The target is a response regulator from Burkholderiales, possibly a single domain of it: MYDSINFDVFDNKQMTLPRILVVEDNPDSLFLAAEILRTLGYDVDTAESGELALKQLSANPRDILFTDVSLPGMSGIDLARAAHAQYPTLRIIFATGYGDTLTRSLDFAAATIRKPYDLDQLQAALAG

The starting binder is a nanobody (VHH) of 120 residues: EVQLVESGGGLVQAGGSLRLSCAASGFTVSDDVMTWYRQAPGKEREWVAAIIDNGPTFYADSVKGRFTISRDNSKNTVYLQMNSLKPEDTAVYYCNVLIERGGIYADSYWGQGTQVTVSS

This is the structural model for those sequences.
């Protein structure tokens, strides 16, 4: 009777959680963001640049792209446009020091969270 | 030693075409991202196009539909075909490669650039 309590919950959690790619040029910030998401139970990959993020997306499909706007070389906006064009079901979430006005020129939906963000803000953005 | 040498730049009238080449040496192409950037006088360097191995290609909105990035692995060379050129495309064009070392780390290498000038 007691041995089966967690099987359905465990299977449902793994089957329903989105796979996330986190993009951030600062290695310490990237590690922290990835660890927070992994603690919440998500499958998380990381990239230090937009260019590397595109390579990872082409190799391993993701459900959410969680990216800084300010990246060296390819910006987070450039990354989001390129990724959306190739992967139209990919959800885009921006982390920025500015509000969503930097992303208002996009012709597709994207969420924005302001740094520094807390766990509640992150979970709200992920929920969609 | 990784080296990138751009060529094919020049002076062209608006509406014209150029093909840039980026000849690479010192690495075996397998897991890399080859990228074109450009820098106009007094401006920051901006991303133009990327190709991942022989697979997907990606373009900045300002050049989409006009520029095509491609690769010939037998010549270890990446190309940028630029059609319908505009004066706004005037810049030094740089080739870049990111070579993965494992995980999230990569080494970045730049060429010397080639000048493209589009006259009205």

The site is largely helical, comprising target E51, L52, L54, K55 and S58 on one stretch and D78, R81, A82 and Q86 on another, with loop residues E48, G73 and M74 alongside. The starting binder engages it through all three complementarity-determining regions (CDRs) and framework residues Y37, W47 and D61. Numbering is sequential along each chain and follows no antibody scheme.

All structures and binding outcomes here are predictions, with no experimental measurements behind them. Each candidate is made from and compared with the parent, the best design so far.

## Candidate 1: T35V+I52Q

Binder T35 in CDR1 grazes target E51, while I52 in CDR2 rests against target L54 and K55. The pair of replacements is predicted to weaken binding greatly, and no reliable complex emerges. Placing a polar amide against nonpolar L54 may be costly, as may losing the threonine hydroxyl, but the effects cannot be separated.

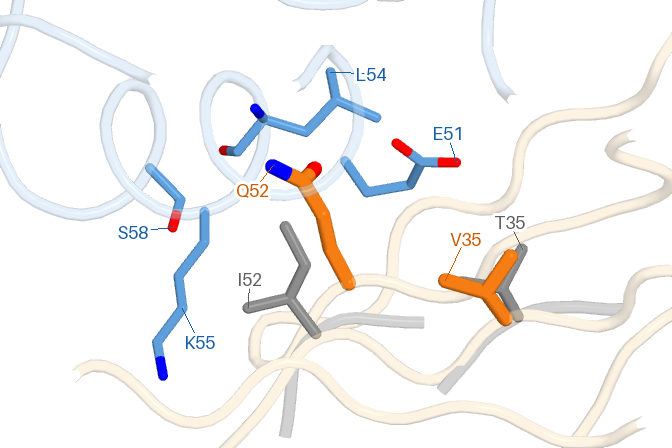
T35V+I52Q near target E51, L54, K55 and S58, with old side chains in gray, new ones in orange and target residues in blue. In every panel, a dashed line is a polar contact in that particular model; only those that persist from model to model count as bonds in the text.

## Candidate 2: V33I+Y105F

Binder V33 in CDR1 lies against target K55, and Y105 in CDR3 only brushes target E48. Predicted binding is essentially unchanged, so the parent stays. I33 additionally reaches target E51 and L52, F105 remains peripheral, and binder E100 gains a salt bridge to K55. Both conservative replacements appear tolerated, although the added contacts bring no evident advantage.

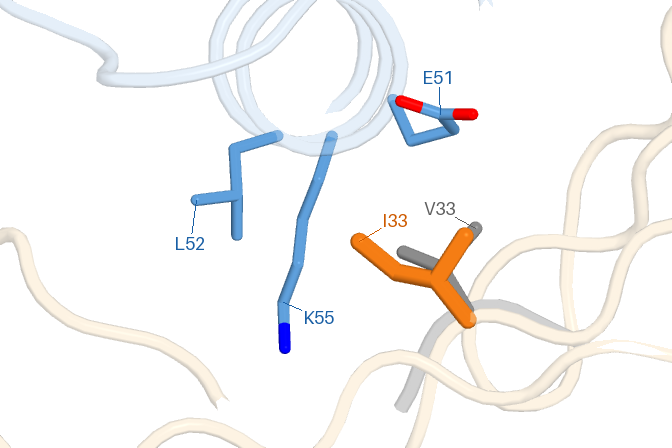
V33I beside target E51, L52 and K55.

## Candidate 3: G103P

Binder G103 in CDR3 has no persistent contact with the target. Proline is expected neither to help nor to hurt, and is not kept. It also stays clear of the target, while binder E100 gains a salt bridge to target K55 and loses contact with L52. The loop apparently accepts a stiffer backbone without profiting from it.

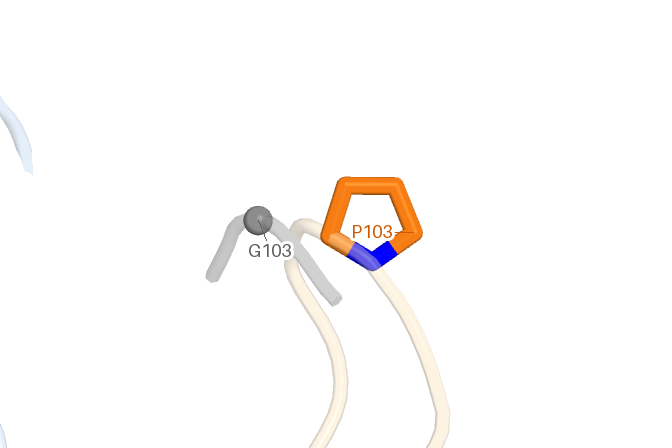
G103P, with no target residue near enough to be drawn.

## Candidate 4: F58R

In CDR2, binder F58 nestles among target L54, A82 and Q86, bridging the helical stretches. Arginine is predicted to weaken binding severely, leaving no dependable binding mode. A likely reason is that the leucine and alanine offer a charged group nothing in return for the water it must shed.

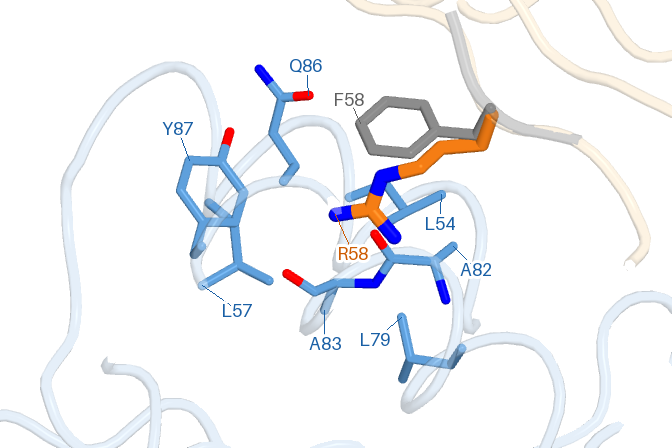
F58R laid onto the parent's pose, among target residues including L54, A82, Q86 and Y87.

## Candidate 5: V33F+F58W

These replacements enlarge binder V33, which meets target K55, and F58, which meets target L54, A82 and Q86. Together they are expected to hurt badly, and the binder cannot be placed with confidence. Both side chains stay hydrophobic, which points to excess bulk or unsuitable shape at one position or both.

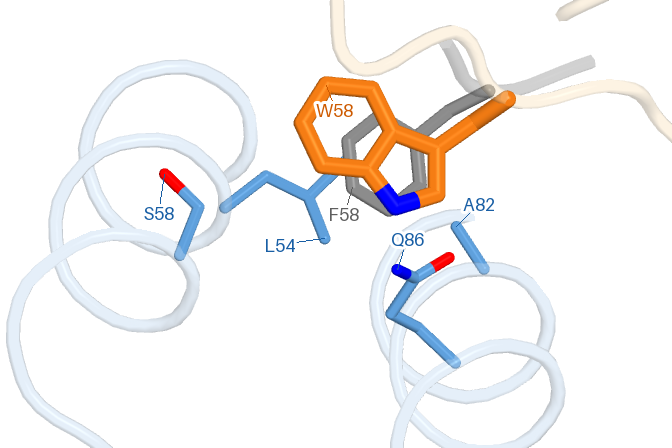
F58W near target L54, S58, A82 and Q86.

## Candidate 6: F58L

Leucine takes the place of the binder's F58 ring against target L54, A82 and Q86. Predicted binding weakens sharply, with no well-defined complex to inspect. Hydrophobicity alone thus seems insufficient here: a smaller, branched side chain probably cannot cover the patch as a flat phenyl ring does.

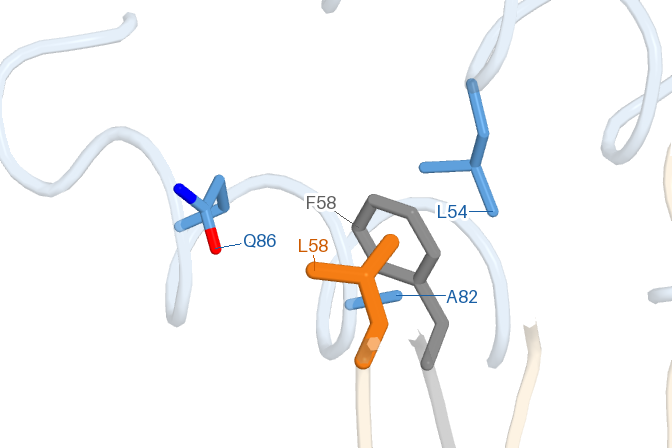
F58L beside target L54, A82 and Q86.

## Candidate 7: D31Q

Binder D31 in CDR1 makes only glancing contact with target K55. Glutamine leaves predicted binding about level, and the parent is retained. Q31 is just as marginal a partner for K55, and binder I52 loses contact with target L54. The negative charge at position 31 seems to contribute little despite the nearby lysine.

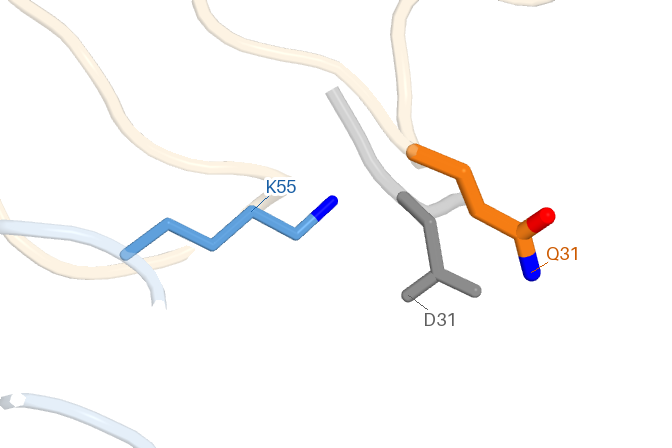
D31Q near target K55.

## Candidate 8: P56R+F58L

Binder P56 in CDR2 sits against target S58, and F58 covers target L54, A82 and Q86. This combination is expected to hurt greatly and yields no trustworthy structure of the complex. Because F58L alone behaves the same way, the result says little about arginine at position 56.

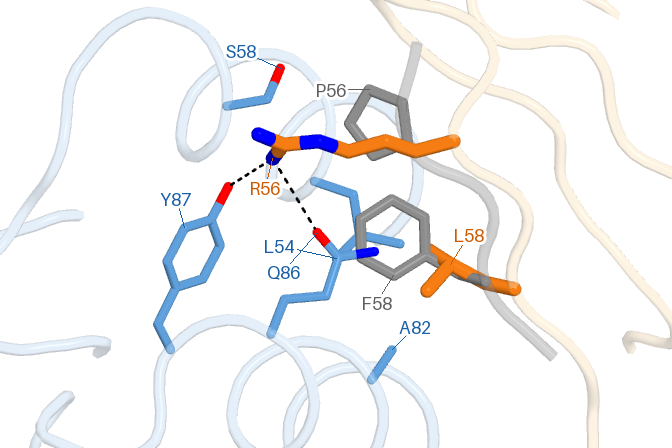
P56R+F58L near target L54, S58, A82, Q86 and Y87.

## Candidate 9: I104S

In CDR3, binder I104 leans on target E48. Serine is predicted to strengthen binding, and this candidate becomes the parent. S104 fits against target strand residue T46 and hydrogen-bonds to both its side chain and its backbone, while the S104 backbone bonds to that of E48. A small polar residue probably lets the loop approach closely enough to exchange a hydrophobic contact with an acidic residue for well-directed hydrogen bonds.

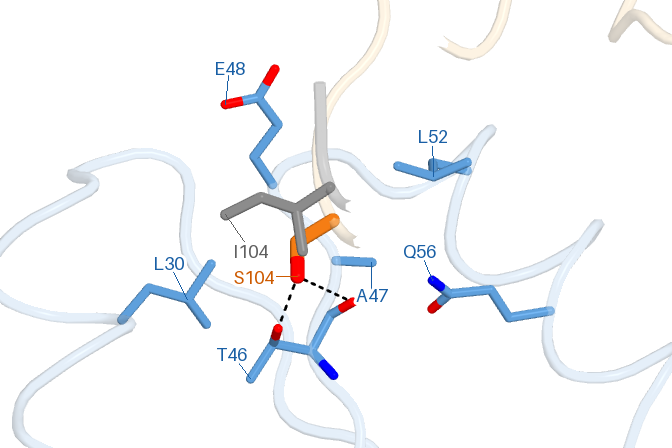
I104S with target residues including T46, A47 and E48.

## Candidate 10: P56V

In the new parent, binder P56 only skims target S58 and Q86. Valine is expected to help and is carried forward. Its own contacts remain faint, but binder N54 gains a hydrogen bond to target S58, binder D53 settles against target K55, and binder L98 reaches target L52. Binder I52 loses contact with target L54. The benefit may be indirect, with removal of the proline ring allowing CDR2 to adjust.

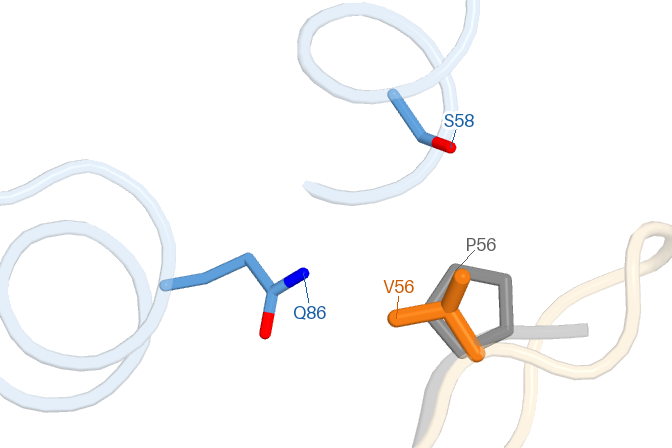
P56V beside target S58 and Q86.

## Candidate 11: V33L

Binder V33, in contact with target K55, becomes leucine. This modest change is predicted to weaken binding drastically, and no convincing binding mode is found. Since the equally large isoleucine is tolerated in candidate 2, shape is the likelier cause. Valine and isoleucine branch next to the backbone, whereas leucine carries its fork farther out, where it may crowd the interface.

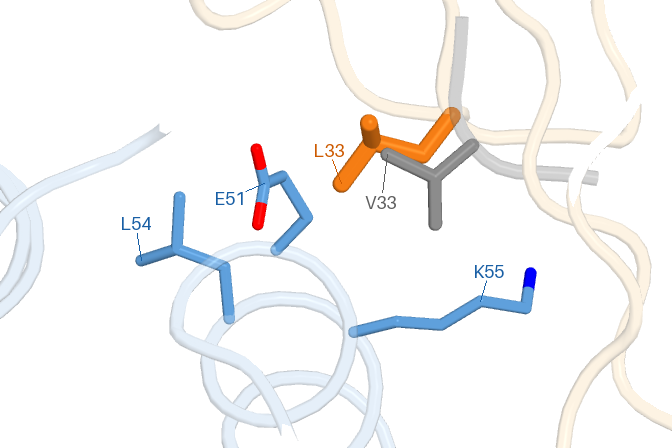
V33L near target E51, L54 and K55.

## Candidate 12: V56H+Y105W

Binder V56 lightly touches target S58 and Q86, and Y105 now rests on target E48. The larger side chains are expected to hurt, and neither is kept. H56 contacts and hydrogen-bonds to Q86, while W105 spreads across target P27, L30 and E48. These richer contacts do not explain the loss, which could stem from either replacement.

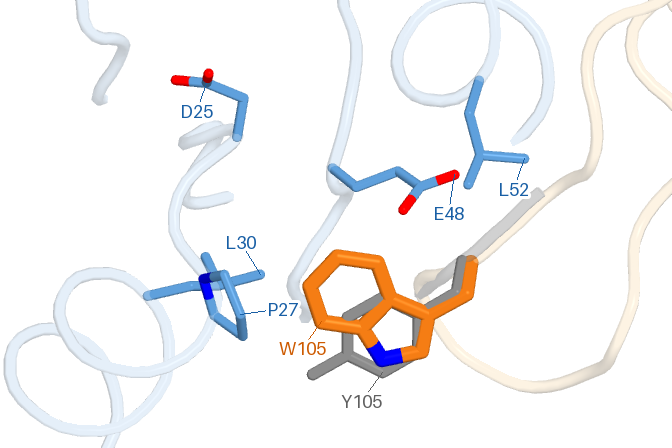
Y105W with target residues including P27, L30 and E48.

## Candidate 13: D31N+D53S

Both binder aspartates lie near target K55: D31 grazes it, while D53 in CDR2 presses against it and forms a salt bridge. Neutralizing them in this way is predicted to weaken binding greatly. N31 and S53 each make only slight contact with K55. The lost salt bridge may contribute, but the pair cannot distinguish removal of charge from a poor fit of serine or asparagine in these loops.

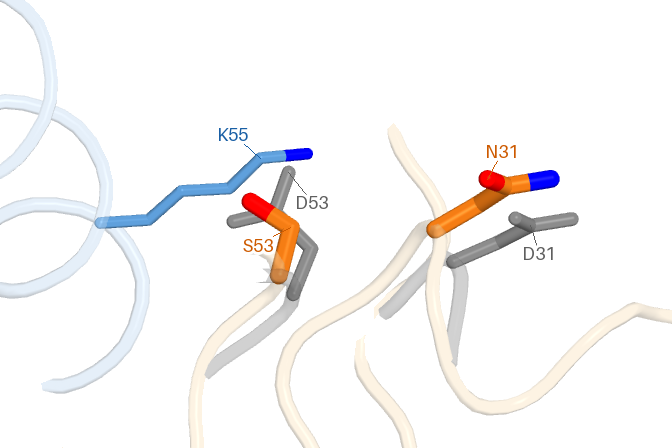
D31N+D53S near target K55.

## Candidate 14: F58M+S104T

Binder F58 covers target L54, A82 and Q86, and S104 hydrogen-bonds to target T46 and E48. Much weaker binding is predicted for this pair. M58 keeps L54 and A82 but loses Q86, which binder V56 now contacts. T104 gives up the bond to the T46 backbone, and binder Y37 loses its bond to the backbone of target M74. The other F58 variants make the missing ring a plausible cause, though threonine's extra methyl group may also interfere.

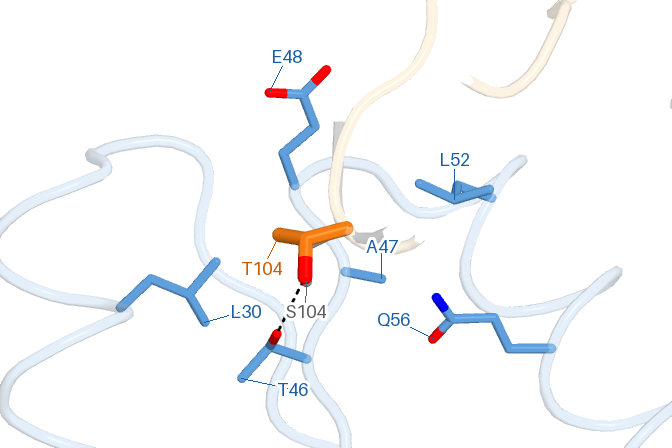
S104T with target residues including T46, A47 and E48.

## Candidate 15: L98E+S104Y

Binder L98 in CDR3 lies against target E51 and L52, while S104 bonds to target T46 and E48. These replacements are expected to hurt, so the parent stands. E98 keeps the same neighbors but brings a negative charge close to E51. Y104 lies across target P27, L30, F31 and T46 without serine's hydrogen bonds, and binder E100 loses its salt bridge to target K55. Charge repulsion and lost polar contacts could both contribute.

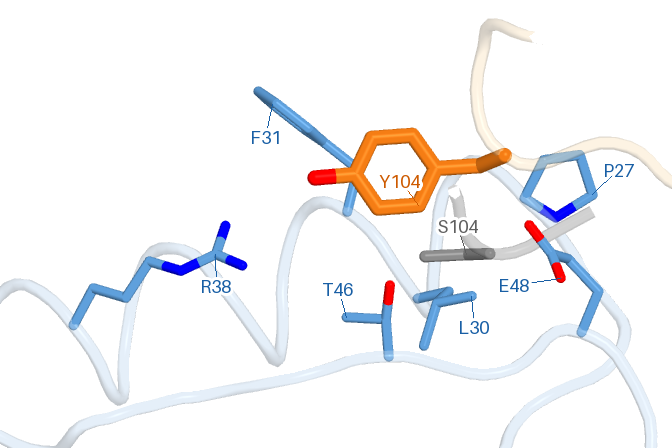
S104Y, with the parent laid onto the new pose, near target residues including P27, L30, F31 and T46.

## Candidate 16: D53G+Y105S

Binder D53 forms a salt bridge with target K55, and Y105 rests on target E48. Trimming both is predicted to strengthen binding, giving a new parent. G53 has no lasting target contact, and S105 only brushes E48 and L52. Elsewhere, binder I52, V56 and F58 gain contacts with target L54, S58 and Y87, respectively, while binder E100 lies less closely against K55.

The D53 salt bridge is therefore dispensable in this setting. Glycine may permit a CDR2 conformation that serine in candidate 13 does not, although the benefit could equally come from Y105S.

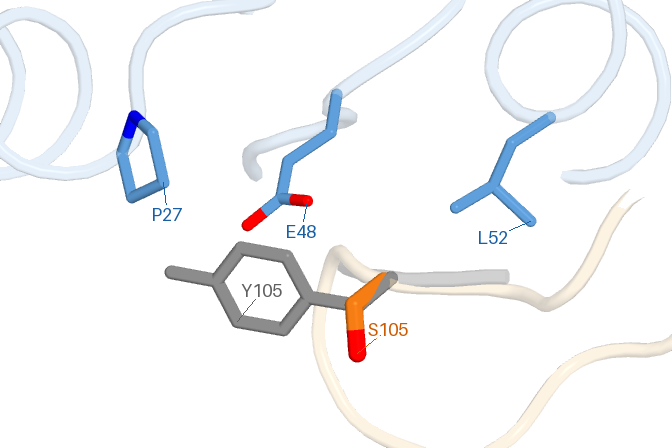
Y105S near target P27, E48 and L52.

## Candidate 17: I52V+G102T

Binder I52 contacts target L54 and K55, whereas G102 in CDR3 has no regular partner on the target. The pair is expected to help, and both replacements are kept. V52 retains only K55, and T102 remains off the target. New hydrogen bonds join the binder's D31 backbone to K55 and binder N54 to the backbone of target S58. Binder E100 again lies against K55, while S104 sits less snugly on target T46 and A47 but keeps its hydrogen bonds. A small reseating of the loops is plausible, with neither replacement isolated as the cause.

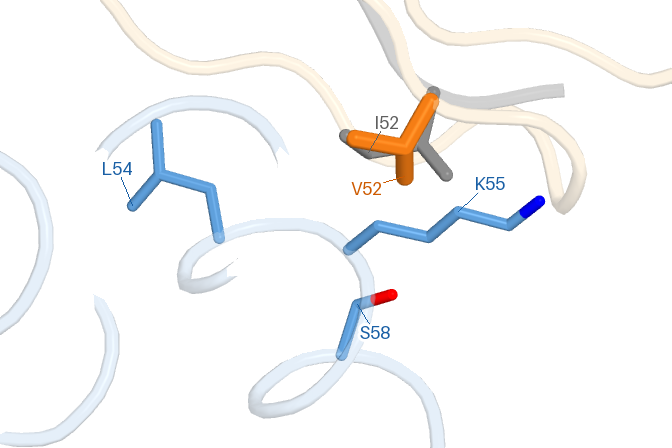
I52V beside target L54, K55 and S58.

## The resulting design and its interface

Candidate 17 is the best design overall, with far stronger predicted binding than the starting nanobody. It carries I52V+D53G+P56V+G102T+I104S+Y105S.

Its sequence is: EVQLVESGGGLVQAGGSLRLSCAASGFTVSDDVMTWYRQAPGKEREWVAAIVGNGVTFYADSVKGRFTISRDNSKNTVYLQMNSLKPEDTAVYYCNVLIERTGSSADSYWGQGTQVTVSS

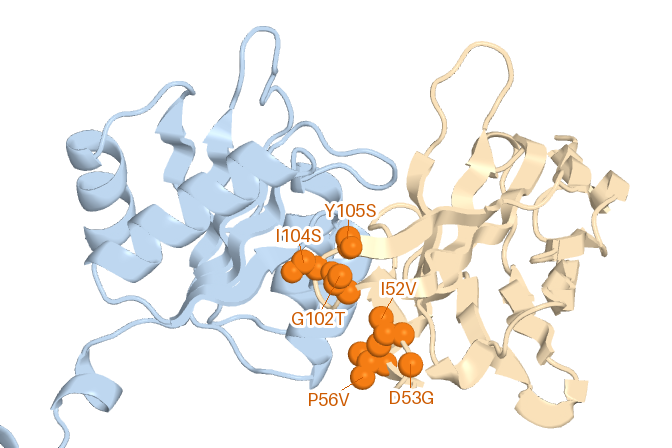
The whole final complex, with the target in pale blue, the binder in pale orange and side chains that differ from the start as orange spheres.

The predictions favor phenylalanine at binder position 58, set against target L54, A82, Q86 and Y87, and a β-branched residue, valine or isoleucine, at position 33 beside target E51 and K55. At position 104 they favor serine, which hydrogen-bonds to target T46 and the E48 backbone. Binder L98 supplies an uncharged surface for target E51 and L52, and binder E100 pairs with target K55. Framework Y37 bonds to target E51 and M74, and framework W47 covers target M74, D78 and A82, although Y37, W47 and E100 are never varied.

Around these anchors, the predictions lean toward compact side chains: valine at 56, and, on evidence from paired replacements only, valine at 52, glycine at 53 and serine at 105. In this arrangement binder N54 hydrogen-bonds to target S58. They disfavor every tested departure from F58, as well as leucine at 33. Less certainly, they argue against phenylalanine at 33, glutamine at 52, serine at 53, an acid facing target E51 and bulkier aromatics at 104 or 105. On this surface, close fit and well-placed hydrogen bonds appear to matter more for predicted binding than reaching additional target residues.